The starting design is a nanobody, a single antibody domain, modelled against a barnase inhibitor from Bacteroidota. The structures and binding effects described here come from computation and should be read as plausible estimates, not measurements.

Target: MKTVKIDTNKIVDWNSFHKVFSDTMGFPGFYGNNMNAWIDCMTDIDNPGTGMTSVLVGKNETLVIELSNGRDLKERLPEIHEAILECSAFVNLRKLEFNEKALIAVSTNA

Starting design: DVQLQESGGGLVQAGGSLRLSCAASGSILSFYGVGWWRQAPGKEREFVARIGRSGDIYLADSVKGRFTISIDSAENTLALQMNRLKPEDTAVYYCFARLRDLYWGQGTQVTVSS

A model of the two together, with the target as the first chain:
Amino acid sequence: MKTVKIDTNKIVDWNSFHKVFSDTMGFPGFYGNNMNAWIDCMTDIDNPGTGMTSVLVGKNETLVIELSNGRDLKERLPEIHEAILECSAFVNLRKLEFNEKALIAVSTNA
Amino acid sequence: DVQLQESGGGLVQAGGSLRLSCAASGSILSFYGVGWWRQAPGKEREFVARIGRSGDIYLADSVKGRFTISIDSAENTLALQMNRLKPEDTAVYYCFARLRDLYWGQGTQVTVSS
């Protein structure tokens, strides 16, 4: 199990959200700064060689996304907090299509 | 397993165009991503282009503005239109598909002469 910590204090709008995640995960320079691109990049964290992320996990390993101060993020930017949860669930649904373990776990300090 | 077969490679003069095609054994719209990598002699494989399942298009900086990636859903094929080709585009071009795993075609040679 591997953990990445997201400093939610750096997230103040959609632009900063994408910057924080792309810097933390190592999304490629052609990253489109939208949630479809986020889903595509995160879907590939267990598949080295696709070039969509630098942070990798093994097959059947779950990445923990730790949202520091998640209650504050939820209060300030509820749509972004919801998007992290919803799109993480969508990535996990792609794994469930093959009866495989969930790829992302979101830890939000409430 | 996903099977991929590239076609359309060949010899072309600098400044010319080629269109590569990739036939897939499964429904191409169901893959999480489909696209192209290339490998020049003695070089590592490098990313060229990708279409994500949501329709998002990703292009390497070296080909942006010159290459266009598309899906023909009726023919179940992926295409790469390569315009204003340069000698440094010379490589074996590989189709890839991402579903459960990452699948590769056999490759098609593109040679751009000066």
């Amino acid at each position: 199990m591997k953990t990445v910590k997201i400093d939610t204090n750096k997230i103040v709008d959609w632009n900063s959200f994408h910057k924080v995640f792309s810097d933390t995960m190592g999304f490629p320079g052609f990253y489109g700064n939208n949630m479809n691109a986020w889903i595509d990049c995160m879907t590939d964290i267990d598949n080295p060689g696709t070039g969509m992320t630098s942070v990798l996990v093994g097959k059947n390993e779950t990445l923990v996304i730790e949202l520091s101060n998640g209650r504050d993020l939820k209060e300030r930017l509820p749509e972004i907090h919801e998007a992290i949860l919803e799109c993480s669930a969508f990535v996990n649904l792609r794994k469930l299509e093959f009866n495989e373990k969930a790829l992302i776990a979101v830890s939000t300090n409430a | 397993d996903v099977q991929l077969q590239e076609s359309g490679g060949g010899l072309v003069q600098a400044g010319g165009s080629l269109r590569l095609s990739c036939a897939a054994s499964g429904s191409i719209l169901s893959f999480y991503g489909v696209g192209w990598w290339r490998q020049a002699p003695g070089k590592e494989r490098e990313f060229v282009a990708r279409i994500g399942r949501s329709g998002d298009i990703y292009l390497a900086d070296s080909v942006k503005g010159r290459f266009t990636i598309s899906i023909d859903s009726a023919e179940n094929t992926l295409a790469l239109q390569m315009n204003r080709l340069k000698p440094e585009d010379t490589a074996v071009y590989y189709c890839f598909a991402r579903l459960r795993d990452l699948y590769w075609g056999q490759g098609t040679q593109v040679t751009v002469s000066s």

Numbering runs sequentially along each chain, not by an antibody scheme. The nanobody uses all three binding loops. In CDR1, Y32 rests against target T43, R94 and F98. In CDR2, R50 forms a salt bridge with target D44, and Y58 lies over target F30, A37, D40 and M52. CDR3 reaches target D44, D46, K59 and E100 with charged side chains, while framework F47 touches target F30.

## Variant 1: Y32R

Can arginine replace this CDR1 tyrosine?

Result: Predicted binding is greatly reduced, and the pose becomes uncertain. The tyrosine lies against target T43, R94 and F98 and hydrogen-bonds to E97 and the R94 backbone. A flexible cation probably cannot replace that ring, especially beside another arginine.

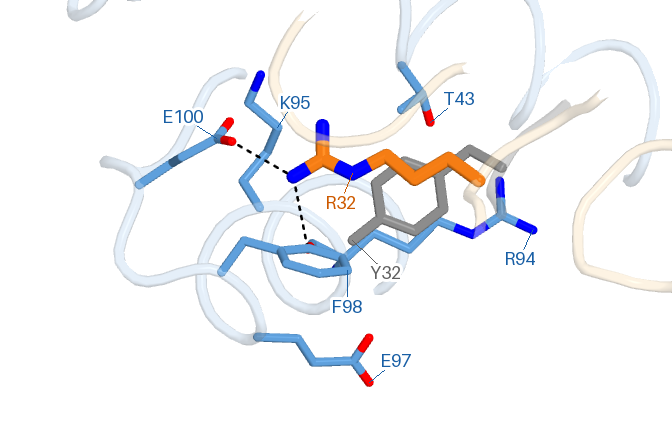
Y32R near target T43, R94, E97 and F98, with the old side chain gray, the new one orange and target residues blue. Each close-up shows one of several predicted models, with close polar atoms joined by dashes; a bond that most other predictions lack is treated as absent in the text.

## Variant 2: G52E

What happens when this CDR2 glycine becomes glutamate?

Result: The variant ranks far worse, with no reliable placement. Glycine only grazes target D40, so glutamate may add both crowding and charge repulsion.

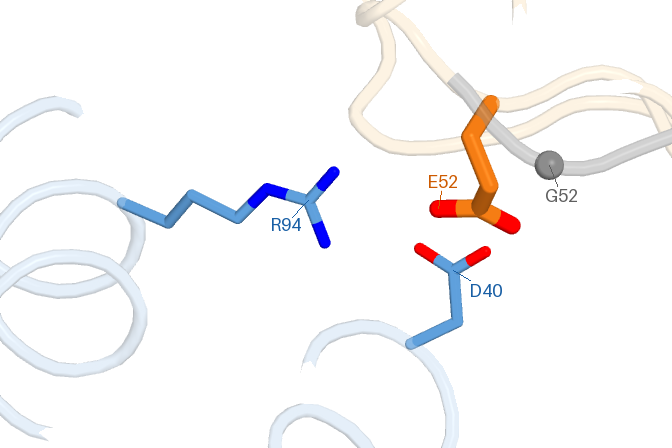
G52E with target D40 and R94.

## Variant 3: Y58L

Does leucine suit position 58 in CDR2?

Result: It underperforms badly in silico, leaving the binding mode unresolved. Tyrosine covers target F30, A37 and M52 and hydrogen-bonds to D40. Leucine stays hydrophobic but lacks the flat ring and hydroxyl.

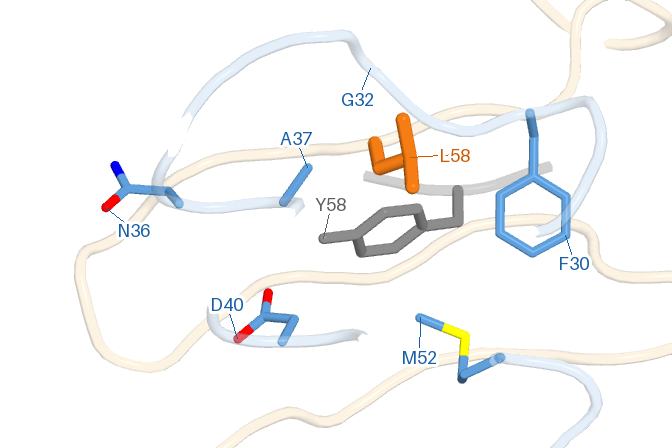
Y58L with target F30, A37, D40 and M52.

## Variant 4: Y58T

How does threonine fare at the same position?

Result: It is predicted to be strongly deleterious, again without a trustworthy pose. Threonine has a hydroxyl but is probably too short to reach target D40 or cover F30.

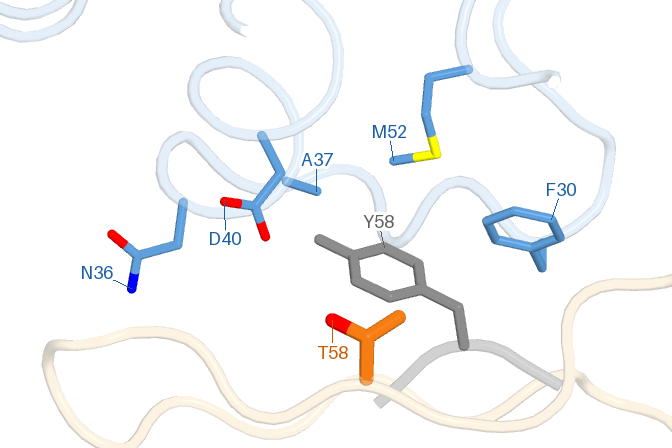
Y58T with target F30, A37, D40 and M52.

## Variant 5: G52Y

Would tyrosine work in place of the CDR2 glycine?

Result: The substitution is predicted to destabilize the complex severely, and no clear pose emerges. Since acidic and neutral replacements both fare poorly, space near target D40, or a backbone shape needing glycine, is the likelier constraint.

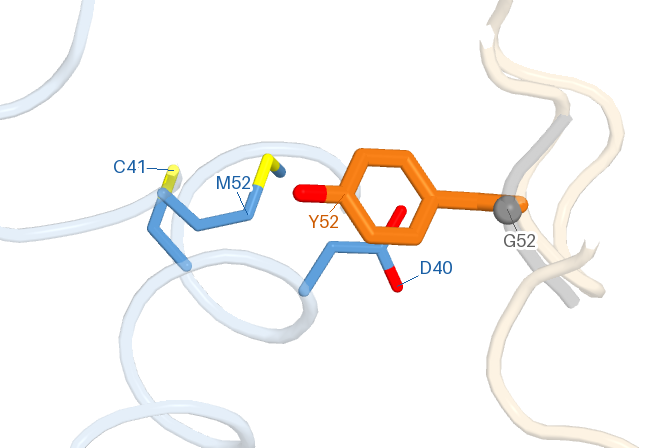
G52Y laid onto the earlier design's pose, with target D40, C41 and M52.

## Variant 6: D101Q

What does trading this CDR3 aspartate for glutamine do?

Result: Predicted binding is reduced. The salt bridge to target K59 disappears, and neutral glutamine merely brushes target N47, which seems poor compensation. Binder R100 also stops resting against target E100.

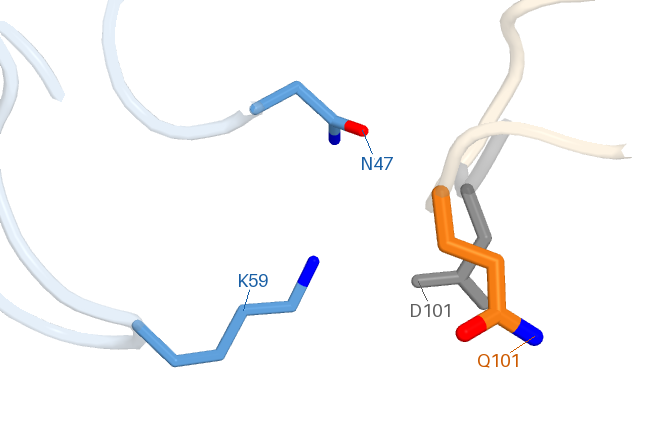
D101Q with target N47 and K59.

## Variant 7: R50W/S54Q/L102H

How do two CDR2 substitutions combine with one in CDR3?

Result: The combination ranks far worse and cannot be placed with confidence. Originally, R50 pairs with target D44, S54 touches target N36, and L102 meets target T50. Losing the salt bridge may matter, but no single substitution can be blamed.

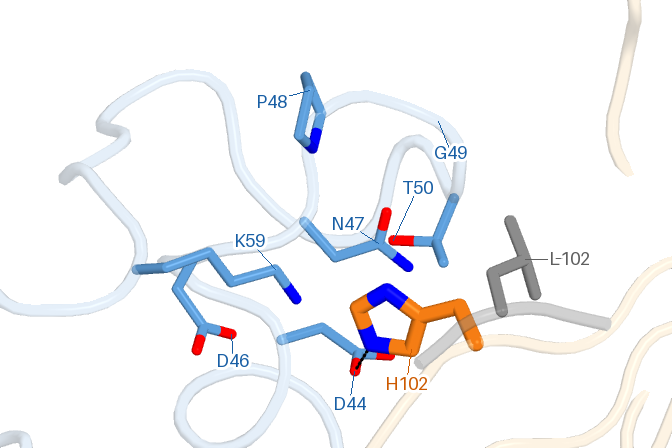
L102H, one of the three substitutions, with target N47, G49 and T50.

## Variant 8: S54H/R98S/L102F

What about histidine in CDR2, with serine and phenylalanine in CDR3?

Result: This set greatly underperforms in silico, and its pose is unreliable. It removes the arginine that pairs with target D44 and D46 and introduces rings at positions facing target N36 and T50. This variant cannot separate those effects.

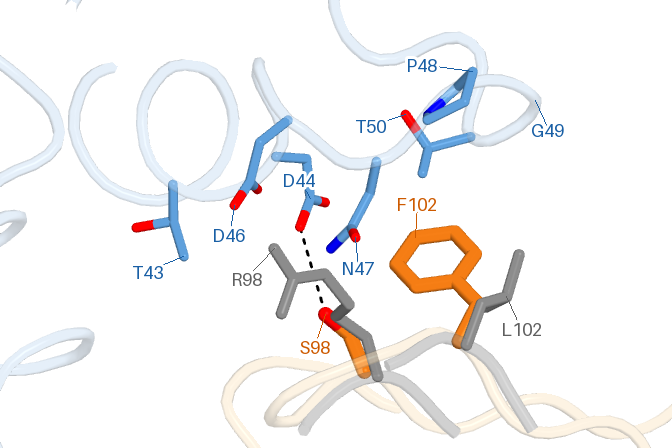
R98S and L102F with target D44, D46, N47 and T50.

## Variant 9: R98S

What does the CDR3 serine do alone?

Result: Predicted binding is improved, and this becomes the working design. Serine exchanges salt bridges with target D44 and D46 for hydrogen bonds to D44 and N47. The smaller residue may let the nanobody settle differently: binder Y32 switches its hydrogen bond from target E97 to E100, S54 bonds to target D40, and D101 loses target K59. Variant 8's loss therefore probably involves S54H, L102F or both.

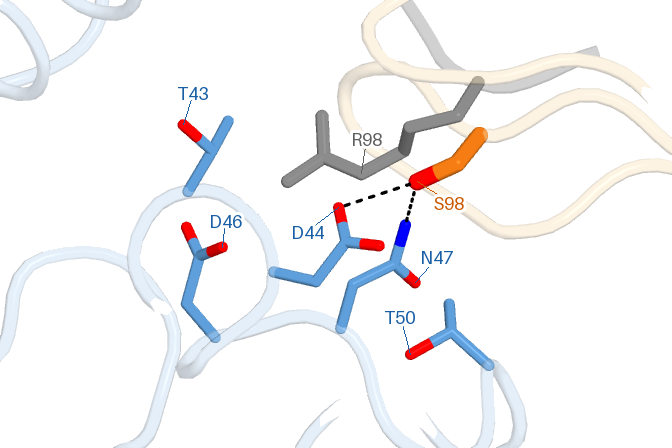
R98S with target D44, D46 and N47.

## Variant 10: D101Y

With S98 in place, how does tyrosine fare at CDR3 position 101?

Result: It outperforms the working design in silico and is carried forward. The backbone hydrogen bond to target N47 remains, and the ring now lies against target K59. Aspartate has already lost its salt bridge here, so the added surface contact probably comes cheaply.

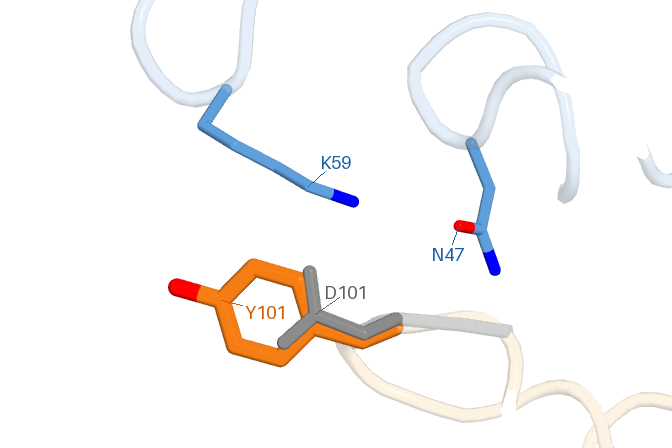
D101Y with target N47 and K59.

## Variant 11: S54Y

Does tyrosine suit position 54 in CDR2?

Result: Predicted binding is sharply reduced. The ring reaches target F90 and R94 but gives up serine's hydrogen bonds to D40 and R94. Binder Y32 and D56 also lose hydrogen bonds, suggesting that the rigid ring displaces its neighbors.

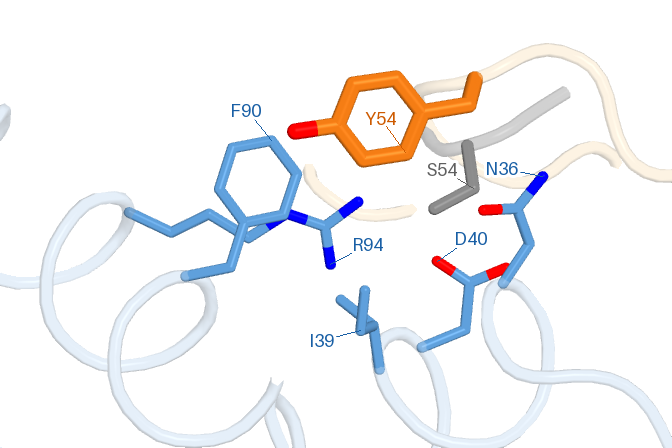
S54Y with target N36, D40, F90 and R94.

## Variant 12: Y101S

Can serine stand in for the new CDR3 tyrosine?

Result: The variant ranks worse. The backbone still bonds to target N47, but contact with K59 is gone, supporting a role for the ring.

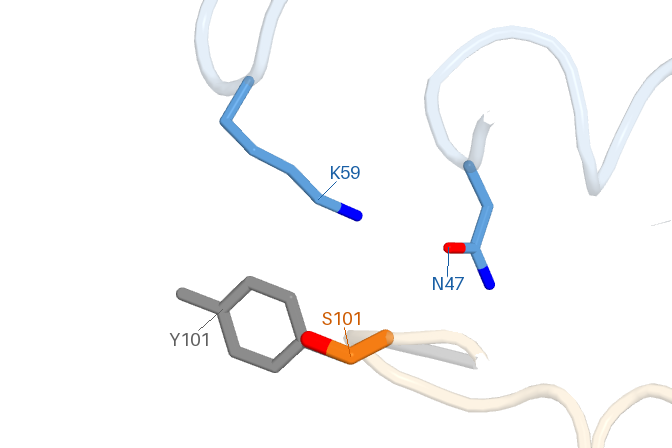
Y101S with target N47 and K59.

## Variant 13: S98R

What if arginine returns to CDR3 position 98?

Result: The reversal is predicted to be strongly deleterious, leaving the pose in doubt. Serine's arrangement with target D44 and N47 may leave little room. Arginine is accommodated in the starting design, so its effect appears to depend on neighbors such as binder Y101.

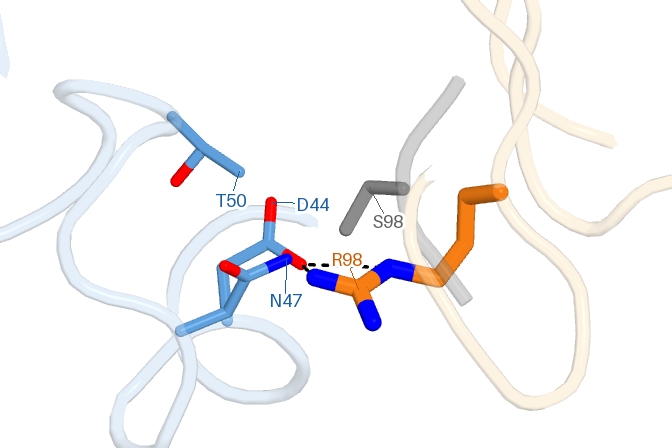
S98R with target D44, N47 and T50.

## Variant 14: R100H

How does histidine compare with this CDR3 arginine?

Result: It underperforms in silico. Histidine keeps the backbone hydrogen bond to target K59, adds contact with that residue and hydrogen-bonds to target E100. These contacts do not explain the decline, though losing positive charge near E100 might.

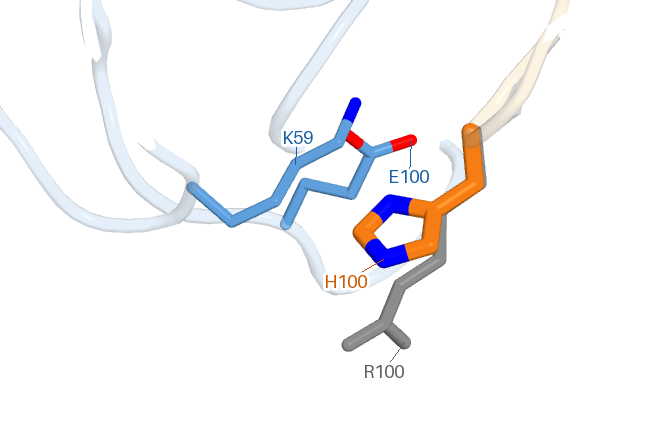
R100H with target K59 and E100.

## Variant 15: L99G

What happens if this CDR3 leucine loses its side chain?

Result: Predicted binding is essentially unchanged, and the working design keeps leucine. Contact with target F98 goes, as does binder Y32's hydrogen bond to the target R94 backbone. A new backbone hydrogen bond to target N47 may compensate.

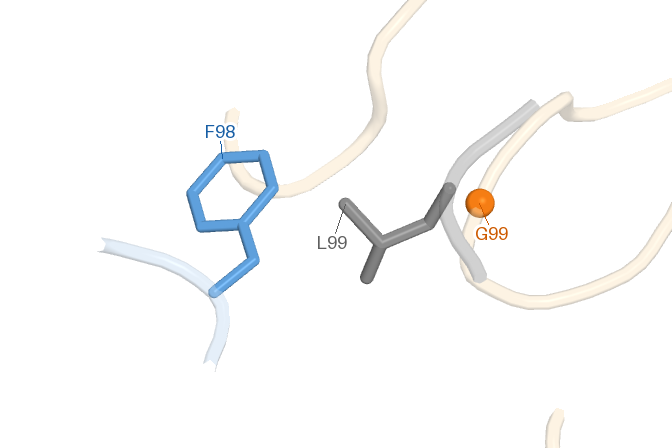
L99G with target F98.

## Variant 16: R100D

What does reversing the charge at CDR3 position 100 do?

Result: Predicted binding is reduced. The backbone bond to target K59 survives, but contact with target E100 does not. Together with the histidine result, this suggests a preference for a long, positive side chain beside that glutamate.

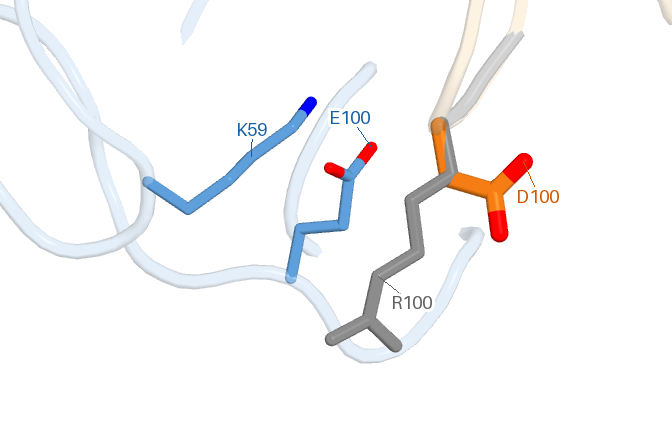
R100D with target K59 and E100.

## Variant 17: V34I/R53L/S54R

How does isoleucine in CDR1 combine with leucine and arginine in CDR2?

Result: The combination ranks better and becomes the working design. L53 gives up a salt bridge to target E97 but removes a like charge beside target R94, still touches it, and bonds through its backbone to D40. R54 hydrogen-bonds to target N36 and stretches along I39 and F90, perhaps bending where tyrosine cannot. Binder D56 gains a hydrogen bond to target N36, while Y32 loses target R94 and Y58 loses target M52. I34, like valine, makes no consistent target contact. No substitution can take individual credit.

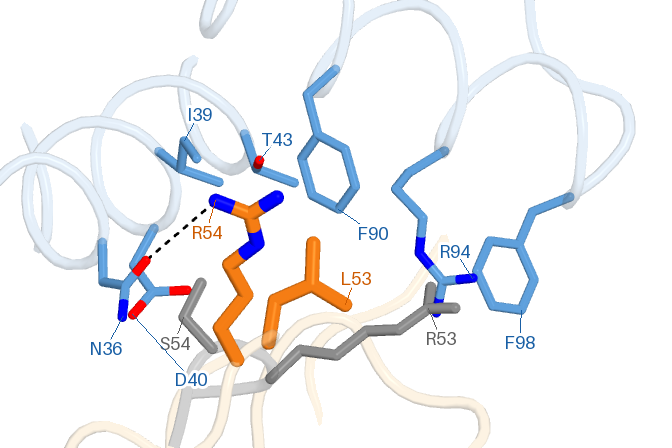
R53L and S54R with target N36, I39, D40, F90 and R94.

## Variant 18: D56A

Can alanine replace this CDR2 aspartate?

Result: The substitution is predicted to destabilize the complex. Alanine cannot make aspartate's hydrogen bonds to target N34 and N36, and binder R54 loses its bond to N36 too. Aspartate probably organizes this polar cluster.

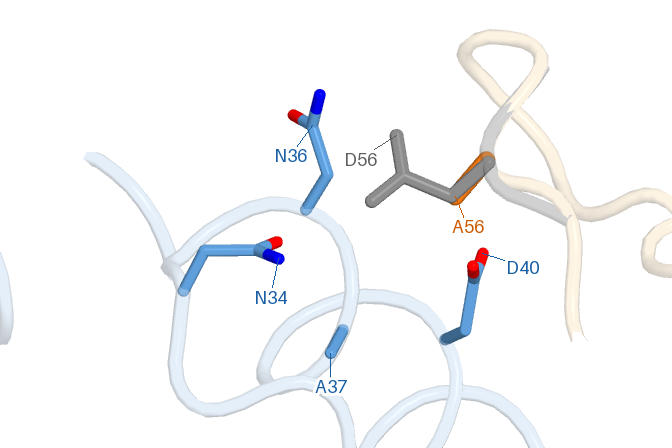
D56A with target N34, N36, A37 and D40.

## What the target favors

The best design is variant 17, carrying V34I/R53L/S54R/R98S/D101Y. It ranks far better than the start, with a confidently predicted interface.

Final design: DVQLQESGGGLVQAGGSLRLSCAASGSILSFYGIGWWRQAPGKEREFVARIGLRGDIYLADSVKGRFTISIDSAENTLALQMNRLKPEDTAVYYCFASLRYLYWGQGTQVTVSS

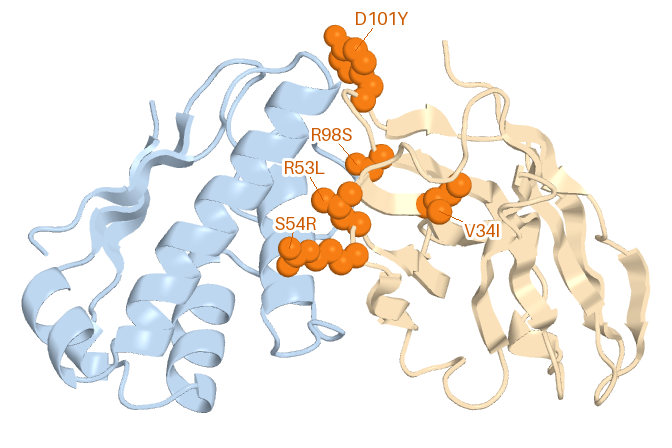
The final complex, with the target pale blue, the binder pale orange and side chains that differ from the start as orange spheres.

The predictions favor tyrosines at binder positions 32 and 58, one against target T43, K95 and F98, the other over target F30, A37 and D40. They favor glycine at 52 and a hydrogen-bonding aspartate at 56 facing target N34 and N36. Leucine at 53 and flexible arginine at 54 are supported only jointly with I34. Binder R50 keeps its salt bridge to target D44, though it is never tested alone.

In CDR3, the predictions favor a small polar residue at 98 beside target D44 and N47, arginine at 100 beside target E100, and an aromatic ring at 101 against target K59. Position 99 tolerates glycine.

They argue against replacing the key tyrosines, adding bulk at 52, placing tyrosine at 54, or putting histidine or aspartate at 100. They also disfavor arginine at 98, despite the acidic target residues nearby: how a side chain fits appears to matter as much as its charge.